# Designing an antibody Fv against AP endonuclease

Target, AP endonuclease (possibly a single domain): MKINGVELPDLDVLDLEVAEKFEKSLQNINNLKDRSKDMGLSENIRILCTAVFELFNTMFGEGTDRKIFGDKVNLLTCVTALEELVTQMSSRKNELEEKMKKYSPNRATRRNSK

Starting Fv, numbered sequentially along each chain: VH: QVQLQESGPGLVKPSETLSLTCTVSGGSISSGGYSWGWIRQPPGKGLEWIGSILINLLTYYNPSLKSRVTISVDTSKNQFSLKMNSMTAADTAVYYCAREIRERAEGEGPSYLVYFDYWGQGTLVTVSS VL: QSALTQPPSVSGAPGQRVAISCTGSSANIGGYGFVHWYQQLPRTAPKLLIYGNDQRPSGVPDRFSGSQSGTSASLVITGLQPEDEADYFCQSFDDIFFDIVFGTGTKVTVL

The predicted pose of the binder on its target:
Amino acid sequence: MKINGVELPDLDVLDLEVAEKFEKSLQNINNLKDRSKDMGLSENIRILCTAVFELFNTMFGEGTDRKIFGDKVNLLTCVTALEELVTQMSSRKNELEEKMKKYSPNRATRRNSK
Amino acid sequence: QVQLQESGPGLVKPSETLSLTCTVSGGSISSGGYSWGWIRQPPGKGLEWIGSILINLLTYYNPSLKSRVTISVDTSKNQFSLKMNSMTAADTAVYYCAREIRERAEGEGPSYLVYFDYWGQGTLVTVSS
Amino acid sequence: QSALTQPPSVSGAPGQRVAISCTGSSANIGGYGFVHWYQQLPRTAPKLLIYGNDQRPSGVPDRFSGSQSGTSASLVITGLQPEDEADYFCQSFDDIFFDIVFGTGTKVTVL
Repeated sequence: MKINGVELPDLDVLDLEVAEKFEKSLQNINNLKDRSKDMGLSENIRILCTAVFELFNTMFGEGTDRKIFGDKVNLLTCVTALEELVTQMSSRKNELEEKMKKYSPNRATRRNSK
Repeated sequence: QVQLQESGPGLVKPSETLSLTCTVSGGSISSGGYSWGWIRQPPGKGLEWIGSILINLLTYYNPSLKSRVTISVDTSKNQFSLKMNSMTAADTAVYYCAREIRERAEGEGPSYLVYFDYWGQGTLVTVSS
Repeated sequence: QSALTQPPSVSGAPGQRVAISCTGSSANIGGYGFVHWYQQLPRTAPKLLIYGNDQRPSGVPDRFSGSQSGTSASLVITGLQPEDEADYFCQSFDDIFFDIVFGTGTKVTVL
């Protein structure tokens, strides 16, 4: 998959450990976004970007944040990279669900066709 | 040919919670990586963004409304919803749901498109004692 | 949370050119945000008219054009038609608070 112009390994979205890591990391970021309303601009950038760095390192391994972001700590870049990841993981899940529909016709159709 | 339709009460009492639902047809709410937004317009006034949800995972709220607003998705019904608590007369408005495009543009630095390509017809919500 | 500033109204005769300004700041129009425009005919929902500063969706006549420079944007209507009488809203993105900001709106009157 490509994130911020950087090629990363595909994730197995049906793997329990992958799904649990992703959900936990996203919950942490959403909680920090709620608290960031009470912070100054520089503190907000630091905390949210660090949480995004940690998410990518958790999902893809240590050093992934350096590959994607280099030495820059930019809130827009971090948030858009996160949005790209969320979108691509959701799209992968939907593609797998659509494939499963092709092999499992609706219940009424299966019964009638024997 | 995605279509959006708002539904919910047209009248809400002061201090109560508004609950609106947007039903999406002609496409899946969870497909394509779209965001889904709520916008309101007080009678004779301009447009105000309330908030958005990216898929069912990331929420964005107008800072001035954030303490009162929750946006959620029900993928099984192909719907997304708005809850707004502590309603007052100032919240009387037409409420729109819309499909939201969020795109990173290529270029010398980060650039970002966020806009609404399909809108519901709107539903008037009046807050009255 | 600042609204983008638009003139309250502009007017023109059929066939004339009108321009609608949209003034923001370095946090939105002058920053990473693109400008989008919506047309709202009387008693209807807004409709996307221009996106990405200057792009027309399919079905929008080429007499509508948009531009952006610095912290401002402009919507130009050439060959003004009676059906162009509507409210027009600009919209951008604030890259500090990640919020969506609309303009104050401009009523176009066809004389």

All structures and binding effects here are model predictions, and experiments might show otherwise.

## CDR-H3 and its neighbours

Which better describes a candidate with histidine in place of VH Arg104 and glutamate in place of VH Tyr112: a stronger predicted binder than the starting template, or a weaker one?

Result: A far weaker one, with no reliable binding pose. In the template, VH Arg104 hydrogen-bonds to target Asn4 and forms a salt bridge with Glu84. VH Tyr112 rests on target Leu76 and Thr80 and hydrogen-bonds to Glu83. Trading a positive charge for a negative one near these glutamates plausibly causes repulsion.

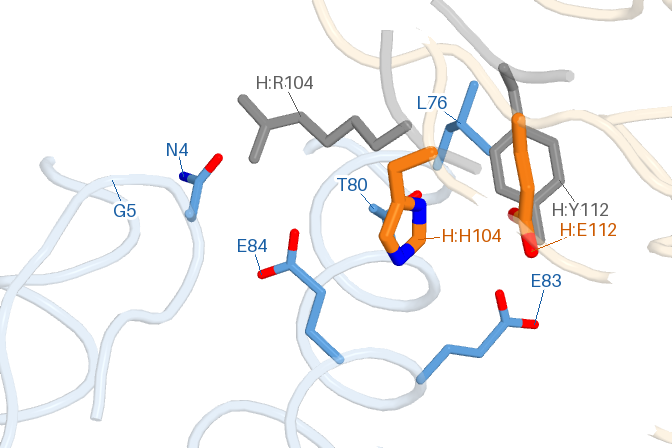
VH His104 and Glu112 near target Asn4, Glu83 and Glu84, with old side chains gray, new ones orange and target residues blue. The close-ups each come from a single predicted structure, whose polar contacts are dashed; a bond that most other predictions lack is treated as absent in the text.

How do valine in place of VH Tyr60, tyrosine in place of VH Pro110 and methionine in place of VL Phe98 change predicted affinity?

Result: They probably lower it sharply, and the pose becomes uncertain. Valine cannot make VH Tyr60's hydrogen bond to target Glu83. The other two mutations reshape residues touching target Leu76, so any of the three could be responsible.

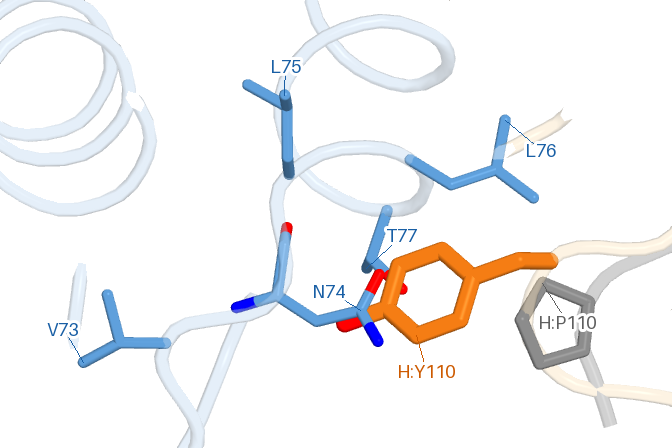
Tyrosine in place of VH Pro110, beside target Asn74, Leu76 and Thr77.

## CDR-L3

How does predicted binding shift, if at all, with glycine in place of VL Ile96?

Result: It shifts upward, and this candidate becomes the template. The isoleucine only grazes target Leu41, whereas the glycine backbone hydrogen-bonds to target Asn44, and VL Phe97 now settles against that asparagine too. Glycine's flexibility likely lets the loop fit closer.

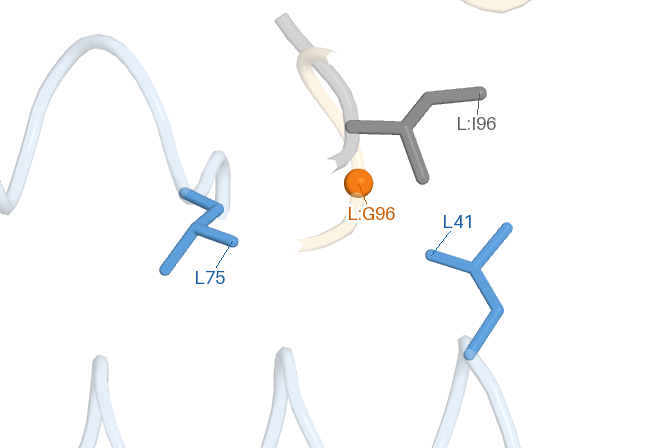
Glycine in place of VL Ile96, near target Leu41 and Leu75.

Is a candidate with valine in place of VL Gly96, methionine in place of VL Phe97 and tyrosine in place of VL Phe98 predicted to be stronger or weaker than the template?

Result: Much weaker, without a dependable pose. Valine may stiffen the loop and disturb its bond to target Asn44. Tyrosine adds a hydroxyl where VL Phe98 meets the nonpolar target residues Leu75, Leu76 and Val79. These effects cannot be separated.

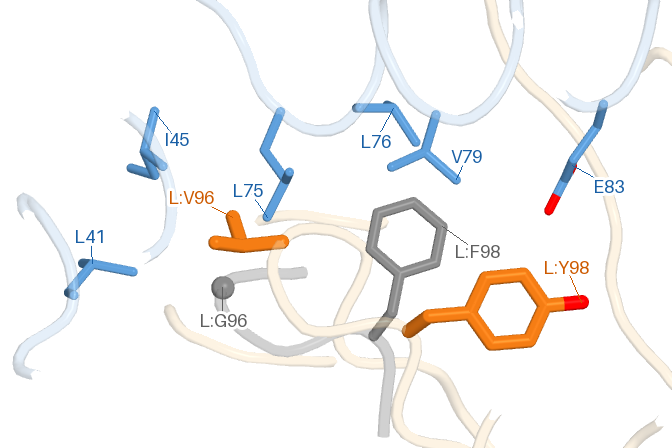
VL Val96 and Tyr98 with target Leu41, Leu75, Leu76 and Val79.

## The VH loops and their VL partners

How does histidine in place of VH Ser30 change predicted affinity?

Result: It probably leaves it about the same, and the template stays. Both residues hydrogen-bond to target Asn94 through their backbone, which likely explains the tolerance.

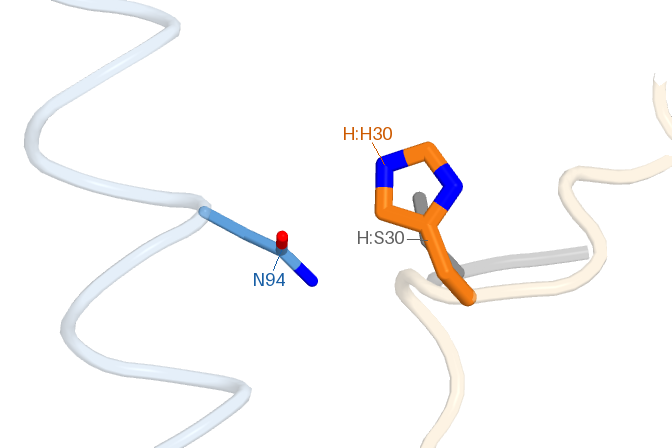
Histidine in place of VH Ser30, beside target Asn94.

Which way, if any, does modelled binding move with glutamine in place of VH Ile55 and proline in place of VH Gly109?

Result: Upward, and both mutations carry forward. Glutamine keeps the isoleucine's contacts with target Val86 and Ser90. Proline lies against target Asn74 and Leu76, where glycine has no lasting contact, and may also steady the loop. VH Pro110 gains target Thr77, while VL Asp95 gains target Leu76 and VH Tyr112 loses it. Neither mutation can be credited alone.

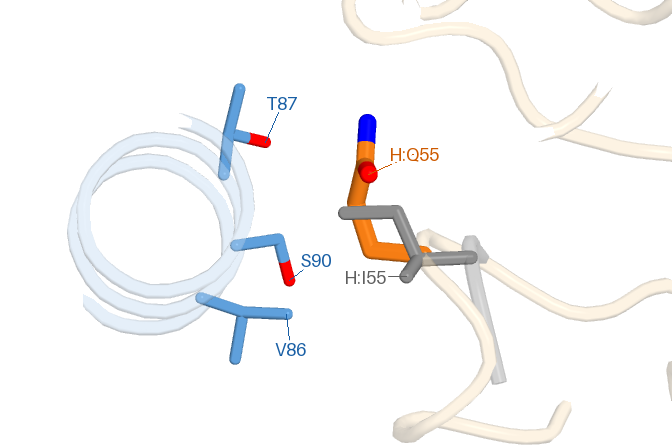
Glutamine in place of VH Ile55, with target Val86, Thr87 and Ser90.

Do tyrosine in place of VH Leu58 and serine in place of VL Gly96 give a stronger predicted binder or a weaker one?

Result: A far weaker one, whose placement is uncertain. VH Leu58 sits against target Leu82 and Glu83, where a large ring with a hydroxyl may fit badly. Serine could also disturb the VL backbone bond to target Asn44.

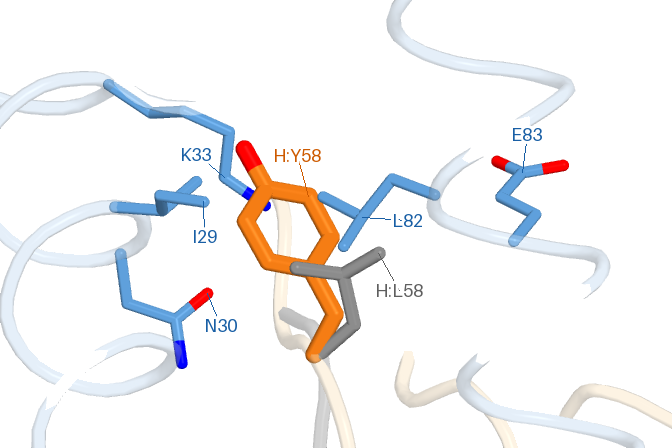
Tyrosine in place of VH Leu58, among target Asn30, Lys33, Leu82 and Glu83.

What do aspartate in place of VH Leu58 and serine in place of VH Thr59 do to computed affinity?

Result: They probably lower it greatly, and no convincing pose emerges. Aspartate would put a negative charge against nonpolar target Leu82 and acidic Glu83. It is the likelier cause, since VH Thr59 bonds to target Asn30 and Lys33 through backbone atoms that serine shares.

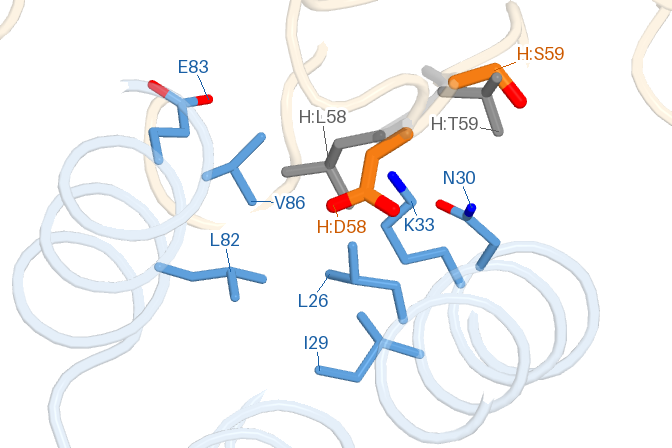
VH Asp58 and Ser59 with target Asn30, Lys33, Leu82 and Glu83.

Does predicted binding shift with phenylalanine in place of VH Tyr60 and tyrosine in place of VL Phe98?

Result: It shifts steeply downward, leaving the pose in doubt. One mutation removes the hydroxyl that bonds to target Glu83, and the other adds one at the nonpolar patch around target Leu75 and Val79. Either small change could account for the drop.

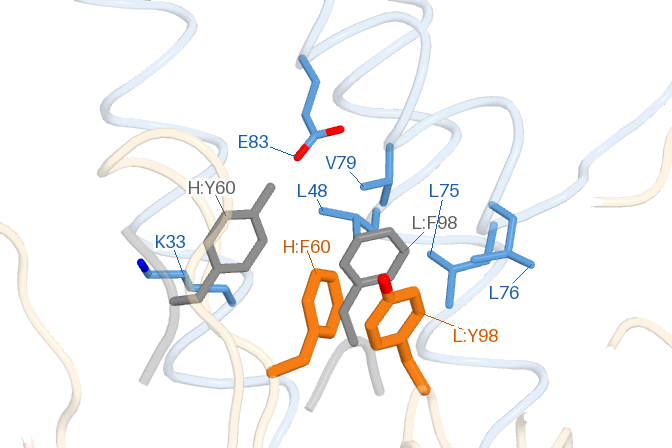
VH Phe60 and VL Tyr98 with target Leu75, Val79 and Glu83.

Is a candidate with threonine in place of VH Ser31 and isoleucine in place of VH Leu58 expected to bind more strongly or more weakly?

Result: Far more weakly, with no trustworthy pose. VH Ser31 only brushes target Asn94, so suspicion falls on the isoleucine. It branches closer to the backbone than leucine and may sit poorly against target Leu82 and Glu83.

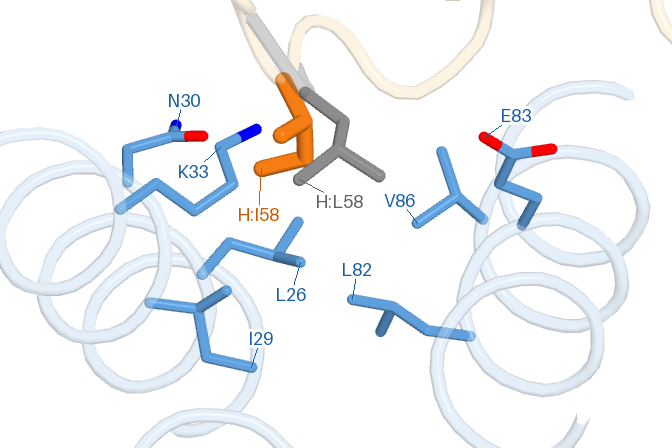
Isoleucine in place of VH Leu58, with target Leu26, Leu82, Glu83 and Val86.

How do leucine in place of VH Gln55 and serine in place of VH Pro110 change predicted affinity?

Result: They probably lower it. Leucine keeps target Ser90 and trades Val86 for Thr87. Serine hardly reaches target Leu76, whereas the proline ring rests on both Leu76 and Thr77. VL Asp95 also loses target Leu76, although VH Tyr112 regains it. Looser CDR-H3 packing is a plausible cause.

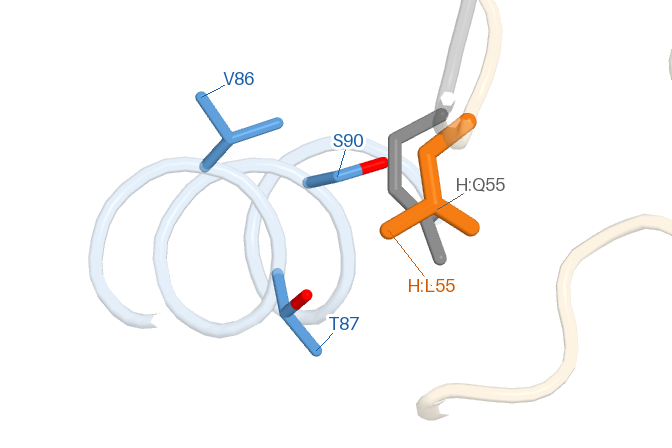
Leucine in place of VH Gln55, with target Val86, Thr87 and Ser90.

How does modelled binding shift, if at all, with arginine in place of VH Ser30 and leucine in place of VL Phe97?

Result: It shifts far downward, and the pose is unresolved. VH position 30 bonds to target Asn94 through its backbone and accepts histidine. Losing the VL ring against target Asn44 may therefore matter more, though arginine's charge and length could contribute.

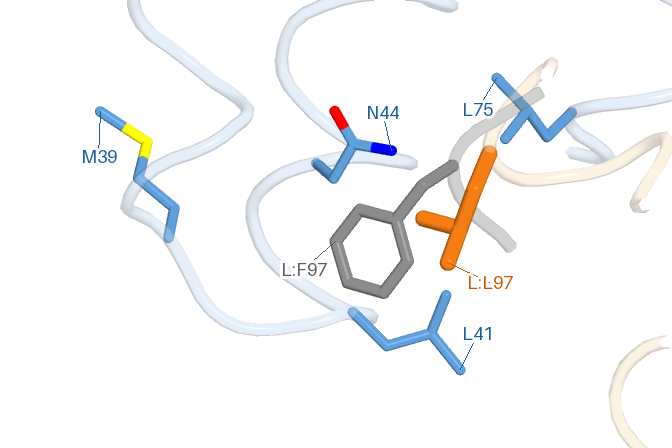
Leucine in place of VL Phe97, near target Leu41, Asn44 and Leu75.

## Where CDR-H2, CDR-H3 and CDR-L3 meet the target

Which describes a candidate with serine in place of both VH Tyr112 and VL Gly96: a stronger predicted binder or a weaker one?

Result: A weaker one. VH Ser112 scarcely reaches target Thr80 and Glu83, losing the tyrosine's packing and hydrogen bond. VL Ser96 loses the bond to target Asn44. VH Pro63 also leaves target Lys37, and VH Pro110 and VL Asp95 leave target Leu76. A pose survives with VL Ser96, suggesting that VH Tyr58 drove much of the earlier pair's larger drop.

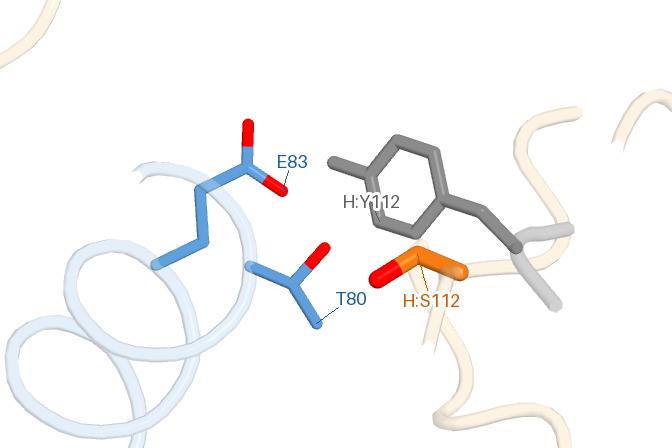
Serine in place of VH Tyr112, beside target Thr80 and Glu83.

How do lysine in place of VH Leu54 and histidine in place of VH Tyr60 affect computed affinity?

Result: They probably reduce it severely, with no credible pose. Lysine might seem suited to target Glu83, but it replaces a leucine that also touches nonpolar Val86. Histidine is shorter than tyrosine and may miss the bond to target Glu83.

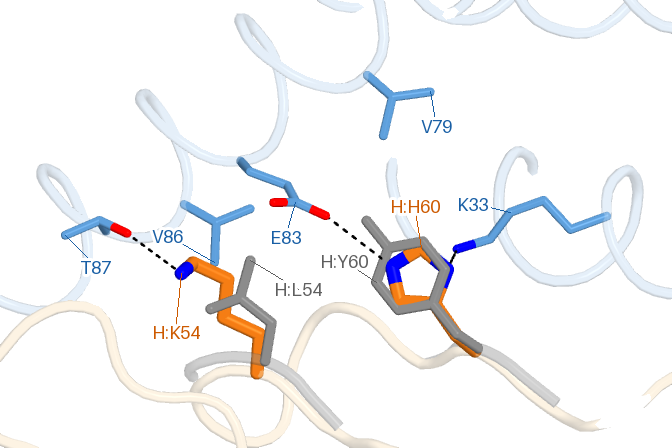
VH Lys54 and His60 with target Lys33, Glu83 and Val86.

Which way, if any, does predicted binding go with glycine in place of both VH Asn56 and VL Asp95?

Result: It goes up, making this candidate the template. Neither residue at VH position 56 holds a steady contact. The VL aspartate lies on target Leu76, while its replacement only grazes Leu75. VH Tyr112 regains target Leu76, but VH Leu54 loses target Val86 and VH Pro110 loses target Thr77. The contacts do not clearly explain the gain, though removing a charge from a nonpolar patch may help.

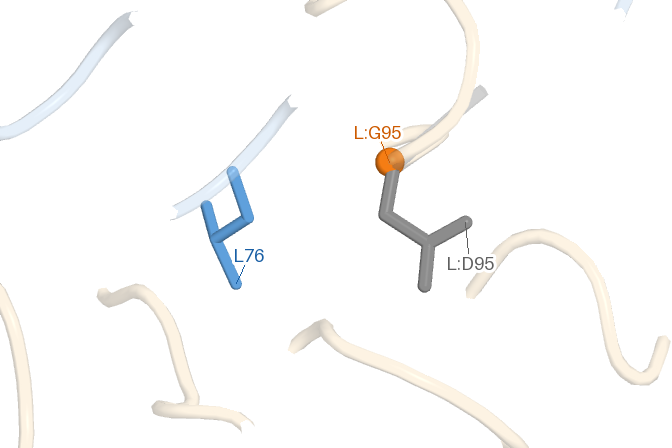
Glycine in place of VL Asp95, beside target Leu76.

Do phenylalanine in place of VH Leu58 and glutamate in place of VL Asp99 make a stronger or a weaker predicted binder?

Result: A weaker one, despite added contacts. The ring keeps target Leu82, leaves Glu83 and reaches Leu26, Ile29, Asn30 and Lys33. VH Tyr60 gains target Val79, and VH Lys66 gains target Asp34 and Lys37. However, VH Thr59 loses its hydrogen bonds to target Asn30, and the longer glutamate loses the aspartate's salt bridge to target Lys37. These polar losses may outweigh the extra packing.

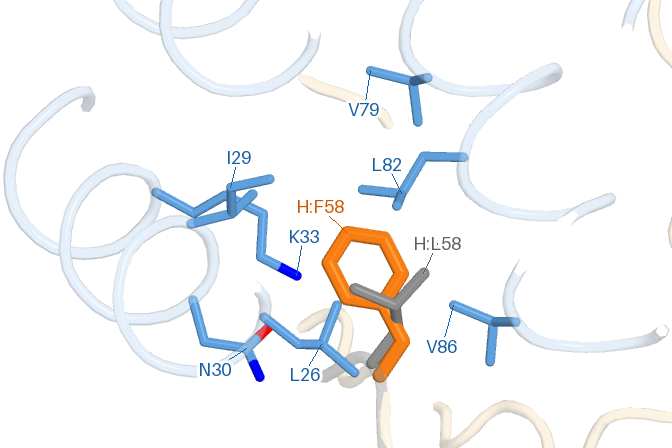
Phenylalanine in place of VH Leu58, among target Leu26, Ile29, Asn30, Lys33 and Leu82.

How do alanine in place of VH Ser35, leucine in place of VH Tyr112 and leucine in place of VL Phe98 change predicted affinity?

Result: They probably raise it, and all three are kept. VH position 35 has no steady contact either way. VH Leu112 just skims target Thr80, giving up the tyrosine's packing and its bond to Glu83. VL Leu98 keeps target Leu75 and Val79 but loses Leu76. Meanwhile, VH Tyr60 gains packing on target Lys33, and VH Arg102 on target Glu83. Smaller side chains may let their neighbours settle, but no single mutation can be credited.

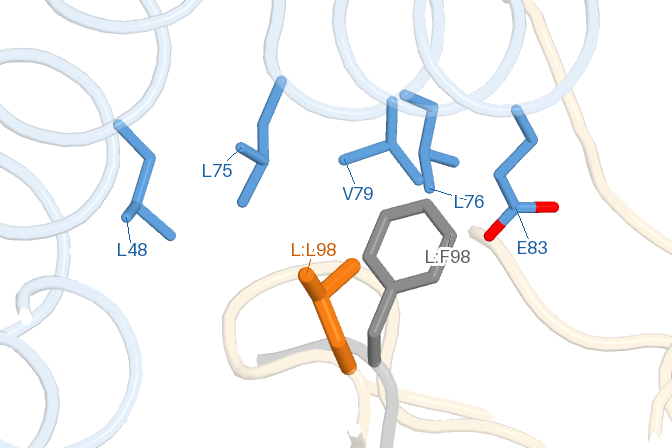
Leucine in place of VL Phe98, with target Leu75, Leu76 and Val79.

## The whole interface

This last candidate is the best overall, with a confidently modelled interface and far stronger predicted binding than the start. It carries VH Ala35, Gln55, Gly56, Pro109 and Leu112, and VL Gly95, Gly96 and Leu98.

Final Fv: VH: QVQLQESGPGLVKPSETLSLTCTVSGGSISSGGYAWGWIRQPPGKGLEWIGSILQGLLTYYNPSLKSRVTISVDTSKNQFSLKMNSMTAADTAVYYCAREIRERAEGEPPSLLVYFDYWGQGTLVTVSS VL: QSALTQPPSVSGAPGQRVAISCTGSSANIGGYGFVHWYQQLPRTAPKLLIYGNDQRPSGVPDRFSGSQSGTSASLVITGLQPEDEADYFCQSFDGGFLDIVFGTGTKVTVL

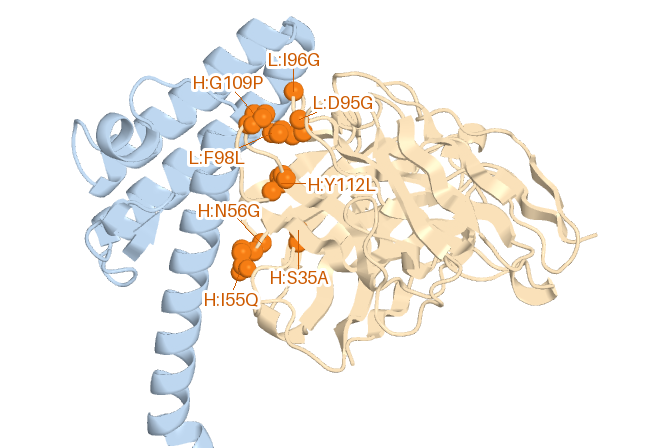
The final complex, with the target pale blue, the binder pale orange and mutated side chains as orange spheres.

The predictions favor nonpolar side chains on the target's helical face: leucines at VH 54, 57 and 58 around target Leu26, Leu82, Glu83 and Val86, and leucine or phenylalanine at VL 98 against target Leu75 and Val79. They favor VH Tyr60 and Arg102 as polar partners for target Glu83, VH Arg104 for target Asn4 and Thr80, and VL Asp99 for target Lys37. The bond from VH Tyr112 appears dispensable.

Loop shape also seems to count. VL Gly96 and Phe97 engage target Asn44, the VH Thr59 backbone holds target Asn30 and Lys33, and VH Pro110 rests on target Asn74.

The predictions disfavor acidic residues near target Glu83, a hydroxyl at VL 98, and replacing VH Leu58, VH Tyr60 or VL Gly96. These warnings come from combined mutations, so each remains an inference.